The target, a plasmid replication, integration and excision activator from Rhodococcus erythropolis, presents a site made mostly of beta strands, where greasy side chains lie among charged and polar ones. A nanobody must cover the former while finding partners for the latter. All structures and binding outcomes here are predictions drawn from modeled complexes, not measurements.

Target: MALKAAGNVIPDSSAYEYRAVQVEPKMVRKDPEDPNSEQFQKQKDGTPVWSIDCIRVDRASGNKAIVTVTVPDVMEPDVAGPVEFSEMIAGFWVSRSGSGMWFSASAVASL

Starting nanobody: EVQLVESGGGVVQPGGSLRLSCVASRITVSRHLMAWYRQTPGNQRDWLATINKYGETFYADSVKGRFTVSRDNAKNTVYLQMNSLRPEDTALYYCRDNPYDYWGQGTLVTVSS

Predicted structure:
Amino acid sequence: MALKAAGNVIPDSSAYEYRAVQVEPKMVRKDPEDPNSEQFQKQKDGTPVWSIDCIRVDRASGNKAIVTVTVPDVMEPDVAGPVEFSEMIAGFWVSRSGSGMWFSASAVASL
Amino acid sequence: EVQLVESGGGVVQPGGSLRLSCVASRITVSRHLMAWYRQTPGNQRDWLATINKYGETFYADSVKGRFTVSRDNAKNTVYLQMNSLRPEDTALYYCRDNPYDYWGQGTLVTVSS
Repeated sequence: MALKAAGNVIPDSSAYEYRAVQVEPKMVRKDPEDPNSEQFQKQKDGTPVWSIDCIRVDRASGNKAIVTVTVPDVMEPDVAGPVEFSEMIAGFWVSRSGSGMWFSASAVASL
Repeated sequence: EVQLVESGGGVVQPGGSLRLSCVASRITVSRHLMAWYRQTPGNQRDWLATINKYGETFYADSVKGRFTVSRDNAKNTVYLQMNSLRPEDTALYYCRDNPYDYWGQGTLVTVSS
């Protein structure tokens, strides 16, 4: 069972650069407790959701990480390399097995 | 449940080489973005290398030219070939399945004379 923390965070868009390295449908399970249950592409108000896998560069430190930003779009975003996200938000999840952050945005565009 | 099991760590002299393995279960590594990270005590995990579903590879500047990420789809395994090892490469090395944010338990690499 995954738990989410209250309160979302708006990341400072000037602090990071993002380079898209992979785009794929955001898949969710019909039964999140059954790893064998049917998977389908997540929808947000009827719009398909996509996962944009990025190398994120911290402009101040130069530190890099892999982050995934989910974006609703009627079509698979055609992006690679430098990208900009619109209205990015982040949140936290907590479960018995761990915790982490998730990221979403309303749109993605190539720079 | 997804499991990632790292292996191949050990003690090696400076300039030496090691090959780390990450065996995955319940996912197909060729369909996922897979990554290697490392961690020293008191520090956050540092990203090192990534291989995407297309077979493209990406590296942190600190390891580019010395480390190579690859995979063997038949064995559902991701590798990290580490050459020209230095004492500062001493760390606990982790494999990560990015879409589901799964991590292995880590394998320790110690580079010392």

Numbering runs sequentially along each chain. Each design edits the incumbent, the best binder so far, which stays in place unless beaten.

## Positions 98 and 100

With Asn98 to Asp and Tyr100 to Glu, does the binder become less sticky? Yes, it is predicted to. In CDR3, Asn98 hydrogen-bonds to target Asp53 and Thr68, whereas Asp only rests against target Ile66. Glu100 loses the tyrosine's bond to target Gln39. Binder Pro99 gains contact with Thr68, and neither edit can be blamed alone.

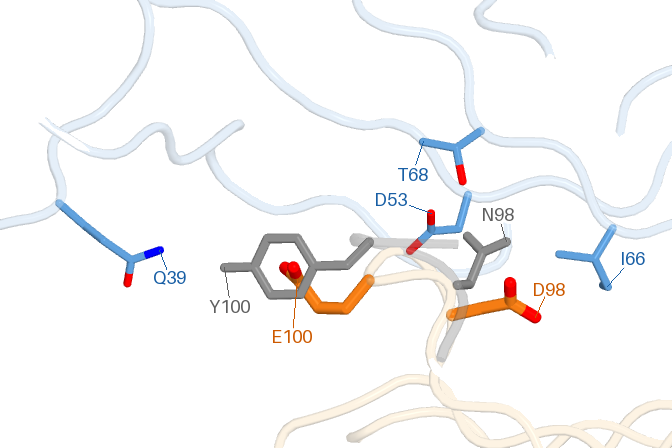
Asn98 to Asp and Tyr100 to Glu, with old side chains gray, new ones orange, and target Gln39, Asp53, Ile66 and Thr68 blue. These views use one predicted model apiece and draw its polar contacts as dashes; only those that persist from model to model count as bonds in the text.

## Position 52

True or false: Asn52 to Gln binds less tightly than the incumbent. True, far less tightly in the model. This CDR2 asparagine hydrogen-bonds to the backbone of target Val21 and lies against Gln22. Glutamine yields no reliable pose, perhaps because its extra carbon misplaces the amide.

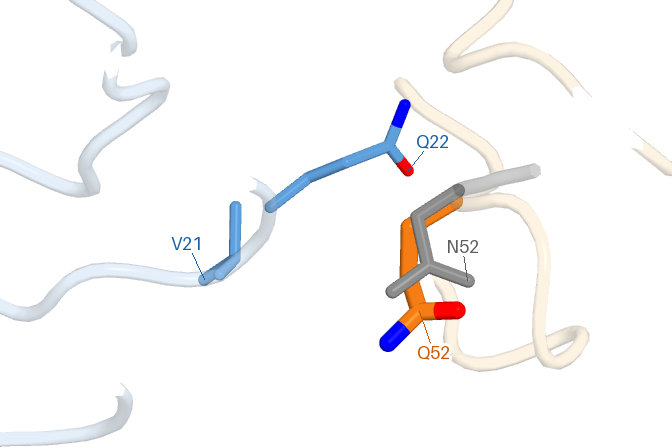
Asn52 to Gln beside target Val21 and Gln22.

## Positions 54 and 100

Could Tyr54 to Arg with Tyr100 to His cost the binder some grip? No, the predicted grip tightens, making this the incumbent. CDR2 position 54 has no lasting contact either way, and His100 gives up the bond to target Gln39. The binder shifts: its framework Trp47 gains a backbone-to-backbone hydrogen bond with target Lys64, while its Lys53 loses a bond to target Val23's backbone. That reseating may explain the gain.

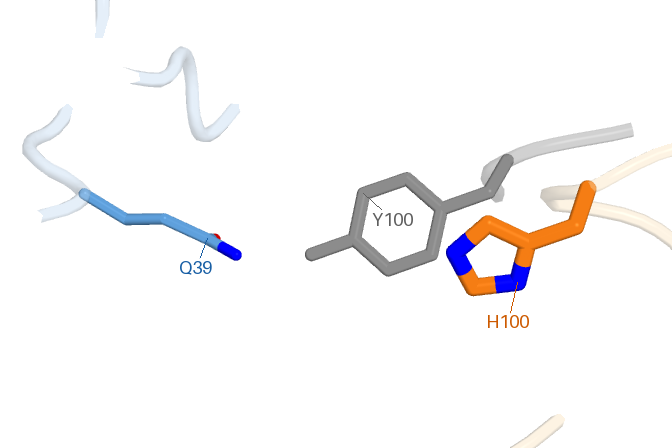
Tyr100 to His with target Gln39.

## Position 101

What verdict does Asp101 to Ala earn? Favourable; predicted binding goes up, and the edit is kept. At the end of CDR3, Asp grazes target Ser99, while Ala grazes Trp93 as well. Binder Asp46 also gains a salt bridge to target Lys64. Such light local contacts leave the cause uncertain.

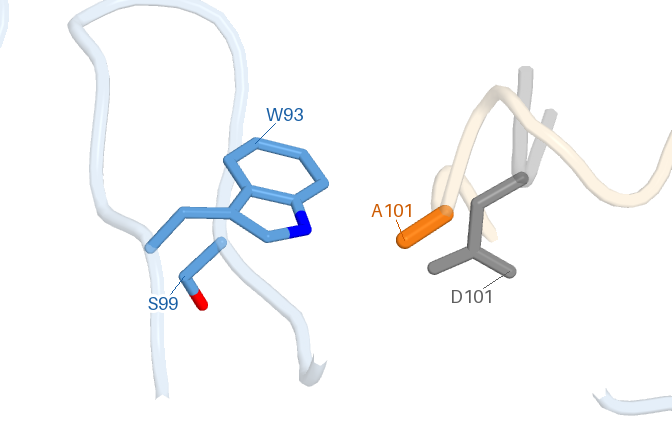
Asp101 to Ala near target Trp93 and Ser99.

## Position 33

Should I prioritize Leu33 to Phe? No, computed binding falls sharply. This CDR1 leucine nestles against target Gln22, Asp53 and Ile66. Phenylalanine also reaches Val21, but the pose moves. Despite new contacts elsewhere, binder Tyr37 and Arg45 lose their hold on target Asn63, Ala65 and Ile66, suggesting that the ring is too bulky.

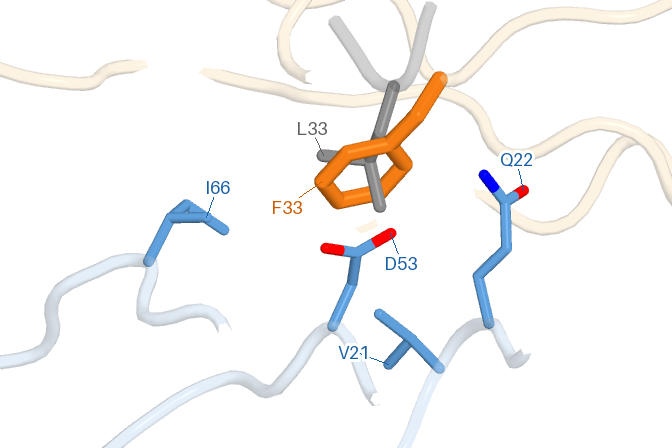
Leu33 to Phe among target Val21, Gln22, Asp53 and Ile66.

## Position 98

So if I introduce Asn98 to Asp alone, does binding go down? Yes, the prediction drops. Contact with target Ile66 survives, but the hydrogen bond to Thr68 goes, as does binder Asp46's salt bridge to target Lys64. Aspartate lacks the amide's donor group and may be repelled by target Asp53.

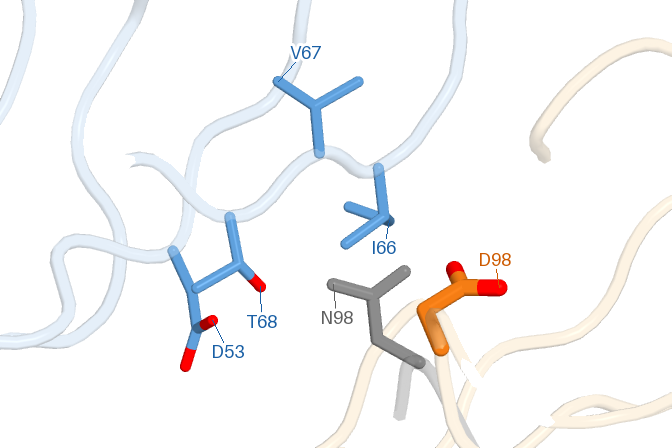
Asn98 to Asp near target Asp53, Ile66 and Thr68.

## Positions 52 and 54

Do Asn52 to Phe and Arg54 to Lys make the binder less sticky? Yes, much less, the model says, and no dependable pose emerges. Arg54 only brushes target Gln22, whereas Asn52 bonds to target Val21's backbone, which a phenyl ring cannot do. Position 52 is the likelier cause, though the pair cannot prove it.

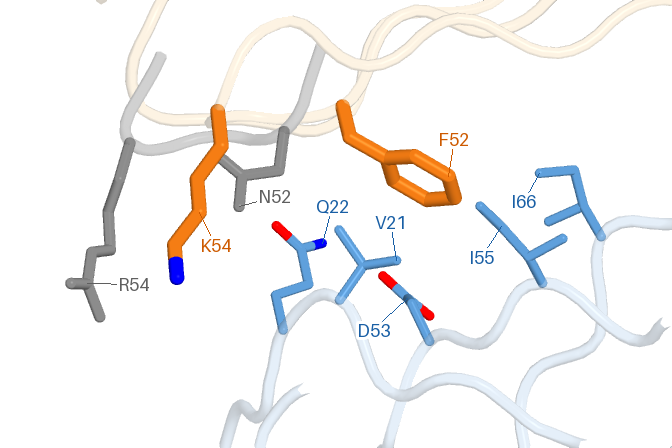
Asn52 to Phe and Arg54 to Lys, with target Val21, Gln22, Asp53, Ile55 and Ile66.

## Position 31

True or false: Arg31 to Asp weakens binding. False; the design is predicted to bind more tightly and becomes the incumbent. Neither side chain at this CDR1 position steadily touches the target, so contacts do not explain the gain.

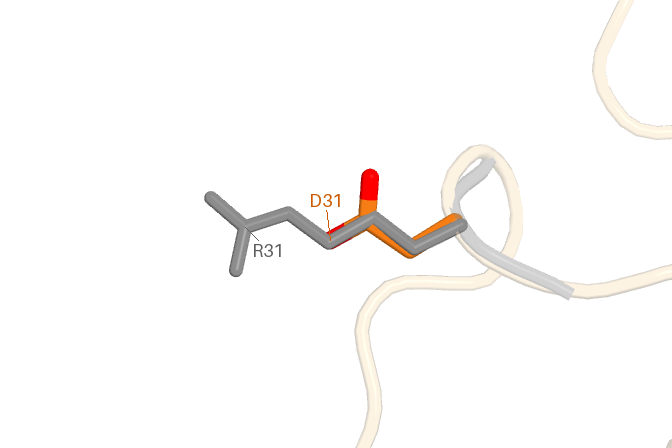
Arg31 to Asp, with no target residue close enough to draw.

## Position 53

Could Lys53 to Glu loosen the grip? Yes, the modeled grip loosens greatly. This CDR2 residue keeps its packing and backbone bond with target Gln22 but loses its salt bridge to target Glu24, probably trading attraction for repulsion. Binder Leu33, Tyr37 and Gln44 lose contacts too.

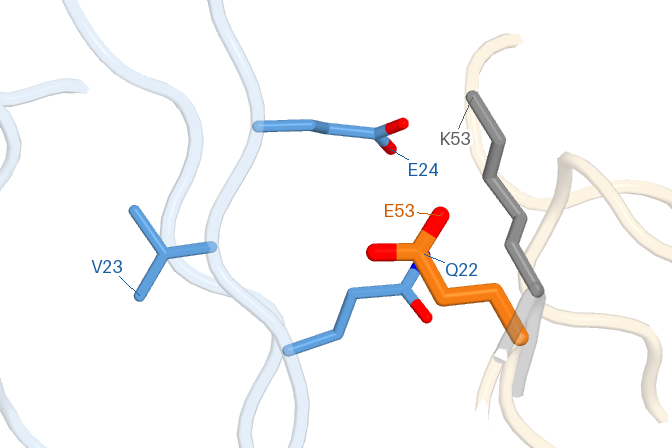
Lys53 to Glu beside target Gln22, Val23 and Glu24.

## Position 56

What is the verdict on Glu56 to Asp? Neutral; predicted binding is about flat. This CDR2 glutamate just skims target Val21, and the shorter aspartate makes no regular contact, so little seems to be at stake.

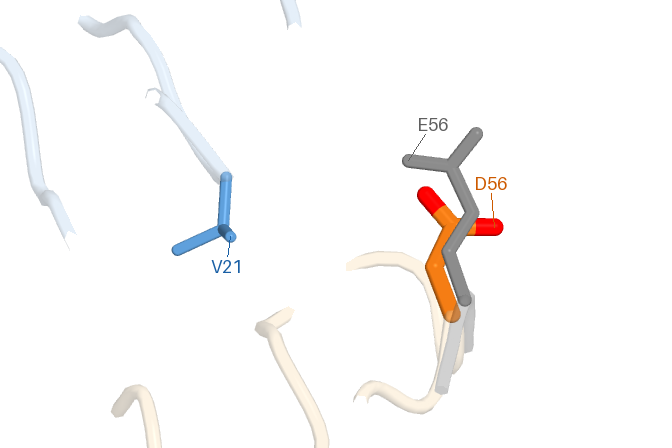
Glu56 to Asp near target Val21.

## A ring at position 101

Should I prioritize Ala101 to Phe? There is no particular reason to, as computed binding hardly changes. In the incumbent, alanine already rests on target Trp93. Phenylalanine does likewise, with no apparent benefit from its larger surface.

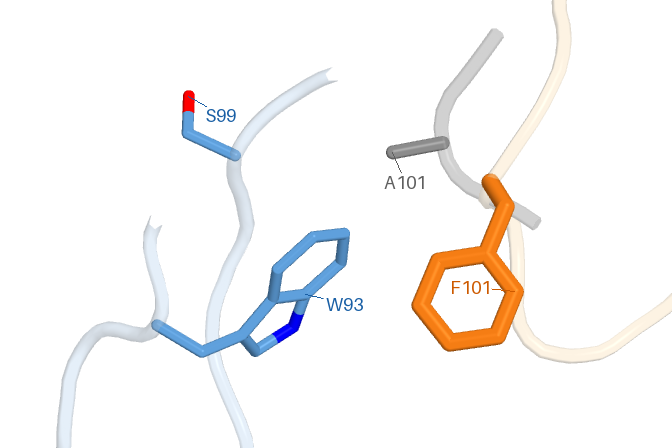
Ala101 to Phe near target Trp93 and Ser99.

## An acid at position 101

If I introduce Ala101 to Asp, does binding go down? No, the prediction holds roughly steady. Packing on target Trp93 gives way to a faint touch on Ser99, while binder Arg96 gains a possibly compensating hydrogen bond to target Ile66's backbone. Alanine's earlier advantage is therefore small or depends on context, since the binder now carries Asp31.

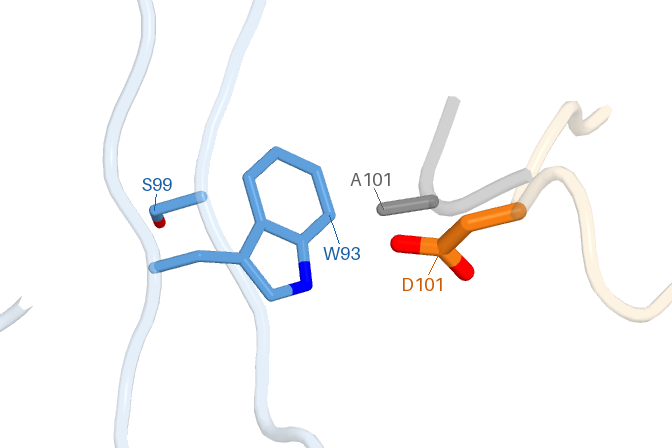
Ala101 to Asp near target Trp93 and Ser99.

## A charge at position 33

With Leu33 to Arg, is the binder less sticky? Yes, far less by prediction, and it finds no convincing pose. Although target Asp53 offers an opposite charge, arginine is probably too long and polar for leucine's place against target Gln22 and Ile66.

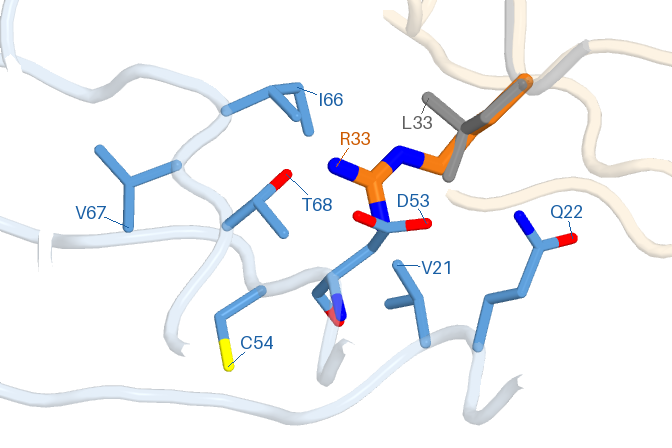
Leu33 to Arg laid onto the earlier design's pose, near target Gln22, Asp53 and Ile66.

## Positions 33 and 35

True or false: Leu33 to Gln with Ala35 to Gly binds less tightly. True, the predicted loss is large, and the pose is unresolved. These CDR1 edits replace leucine's greasy surface and remove a methyl that grazes target Ile66. Poorer cover for Ile66 is a plausible cause, but their shares cannot be separated.

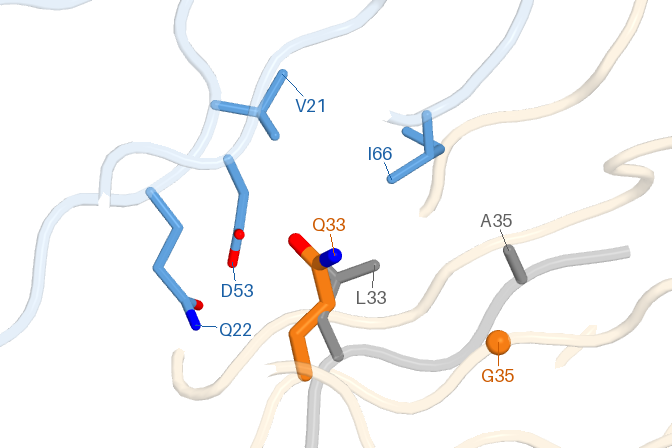
Leu33 to Gln and Ala35 to Gly, with target Val21, Gln22, Asp53 and Ile66.

## Position 58

Could Phe58 to His cost some grip? Yes, a great deal in the model. Either ring at this CDR2 position meets target Val21, but with histidine, binder Asn52 stops packing on target Gln22. The smaller, more polar ring likely suits valine poorly.

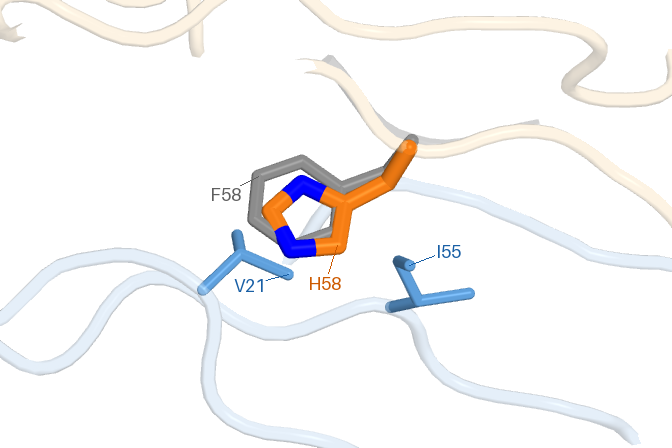
Phe58 to His near target Val21 and Ile55.

## A branched chain at position 52

What verdict would you give Asn52 to Leu? Unfavourable; predicted binding plunges, with no trustworthy pose. Leucine resembles asparagine in shape but cannot make its hydrogen bond to target Val21's backbone. Taken with glutamine's result, this suggests that both polarity and length matter.

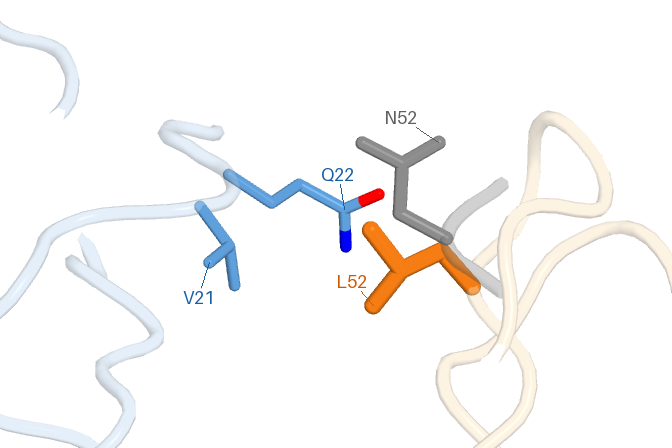
Asn52 to Leu beside target Val21 and Gln22.

## Position 100

Should I prioritize His100 to Tyr? Not especially; expected binding is much the same. Neither residue holds a steady contact, and tyrosine does not recover its bond to target Gln39. This hints that the earlier paired gain owed more to Arg54, though that edit is never tested alone.

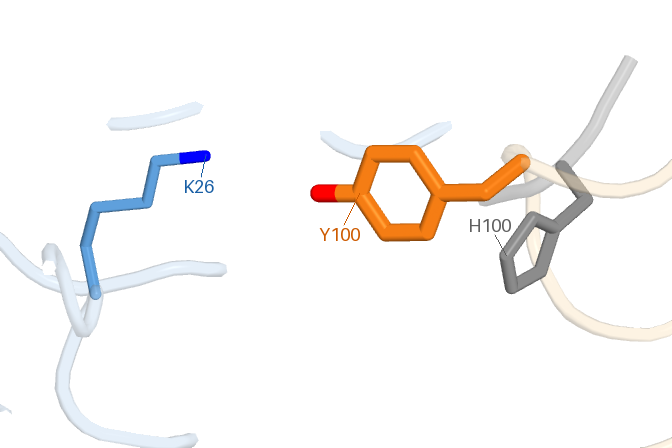
His100 to Tyr with target Lys26.

## What this target wants

The best design carries Arg31 to Asp, Tyr54 to Arg, Tyr100 to His and Asp101 to Ala. It has a confidently modeled interface and is predicted to bind far better than the start.

Final nanobody: EVQLVESGGGVVQPGGSLRLSCVASRITVSDHLMAWYRQTPGNQRDWLATINKRGETFYADSVKGRFTVSRDNAKNTVYLQMNSLRPEDTALYYCRDNPHAYWGQGTLVTVSS

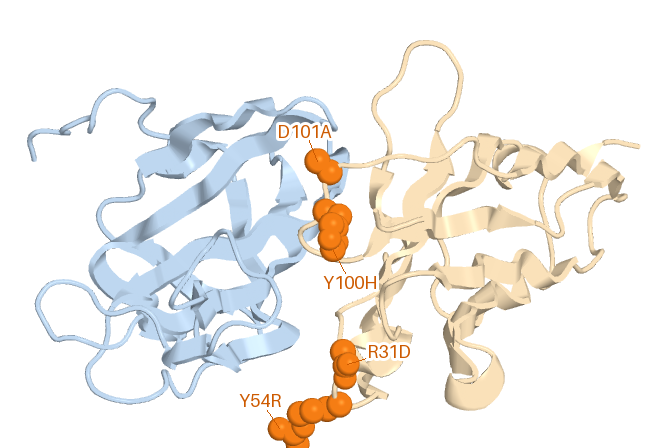
The final complex, with the target pale blue, the binder pale orange and the changed side chains as orange spheres.

The predictions favor a mid-sized aliphatic side chain, leucine, at binder position 33 against target Gln22, Asp53 and Ile66. They favor asparagine at 52 for target Val21's backbone and at 98 for target Asp53 and Thr68, a positive lysine at 53 facing target Glu24, and a nonpolar phenylalanine at 58 on Val21. Binder framework residues Tyr37 and Gln44 through Trp47 hold the target strand from Asn63 to Ile66, though no edit tests them directly.

The gains come from the margins, with binder positions 56, 100 and 101 tolerating the alternatives tried. The predictions argue against acids at binder positions 53 and 98, bulky or polar replacements at 33, histidine at 58, and a longer or nonpolar side chain at 52.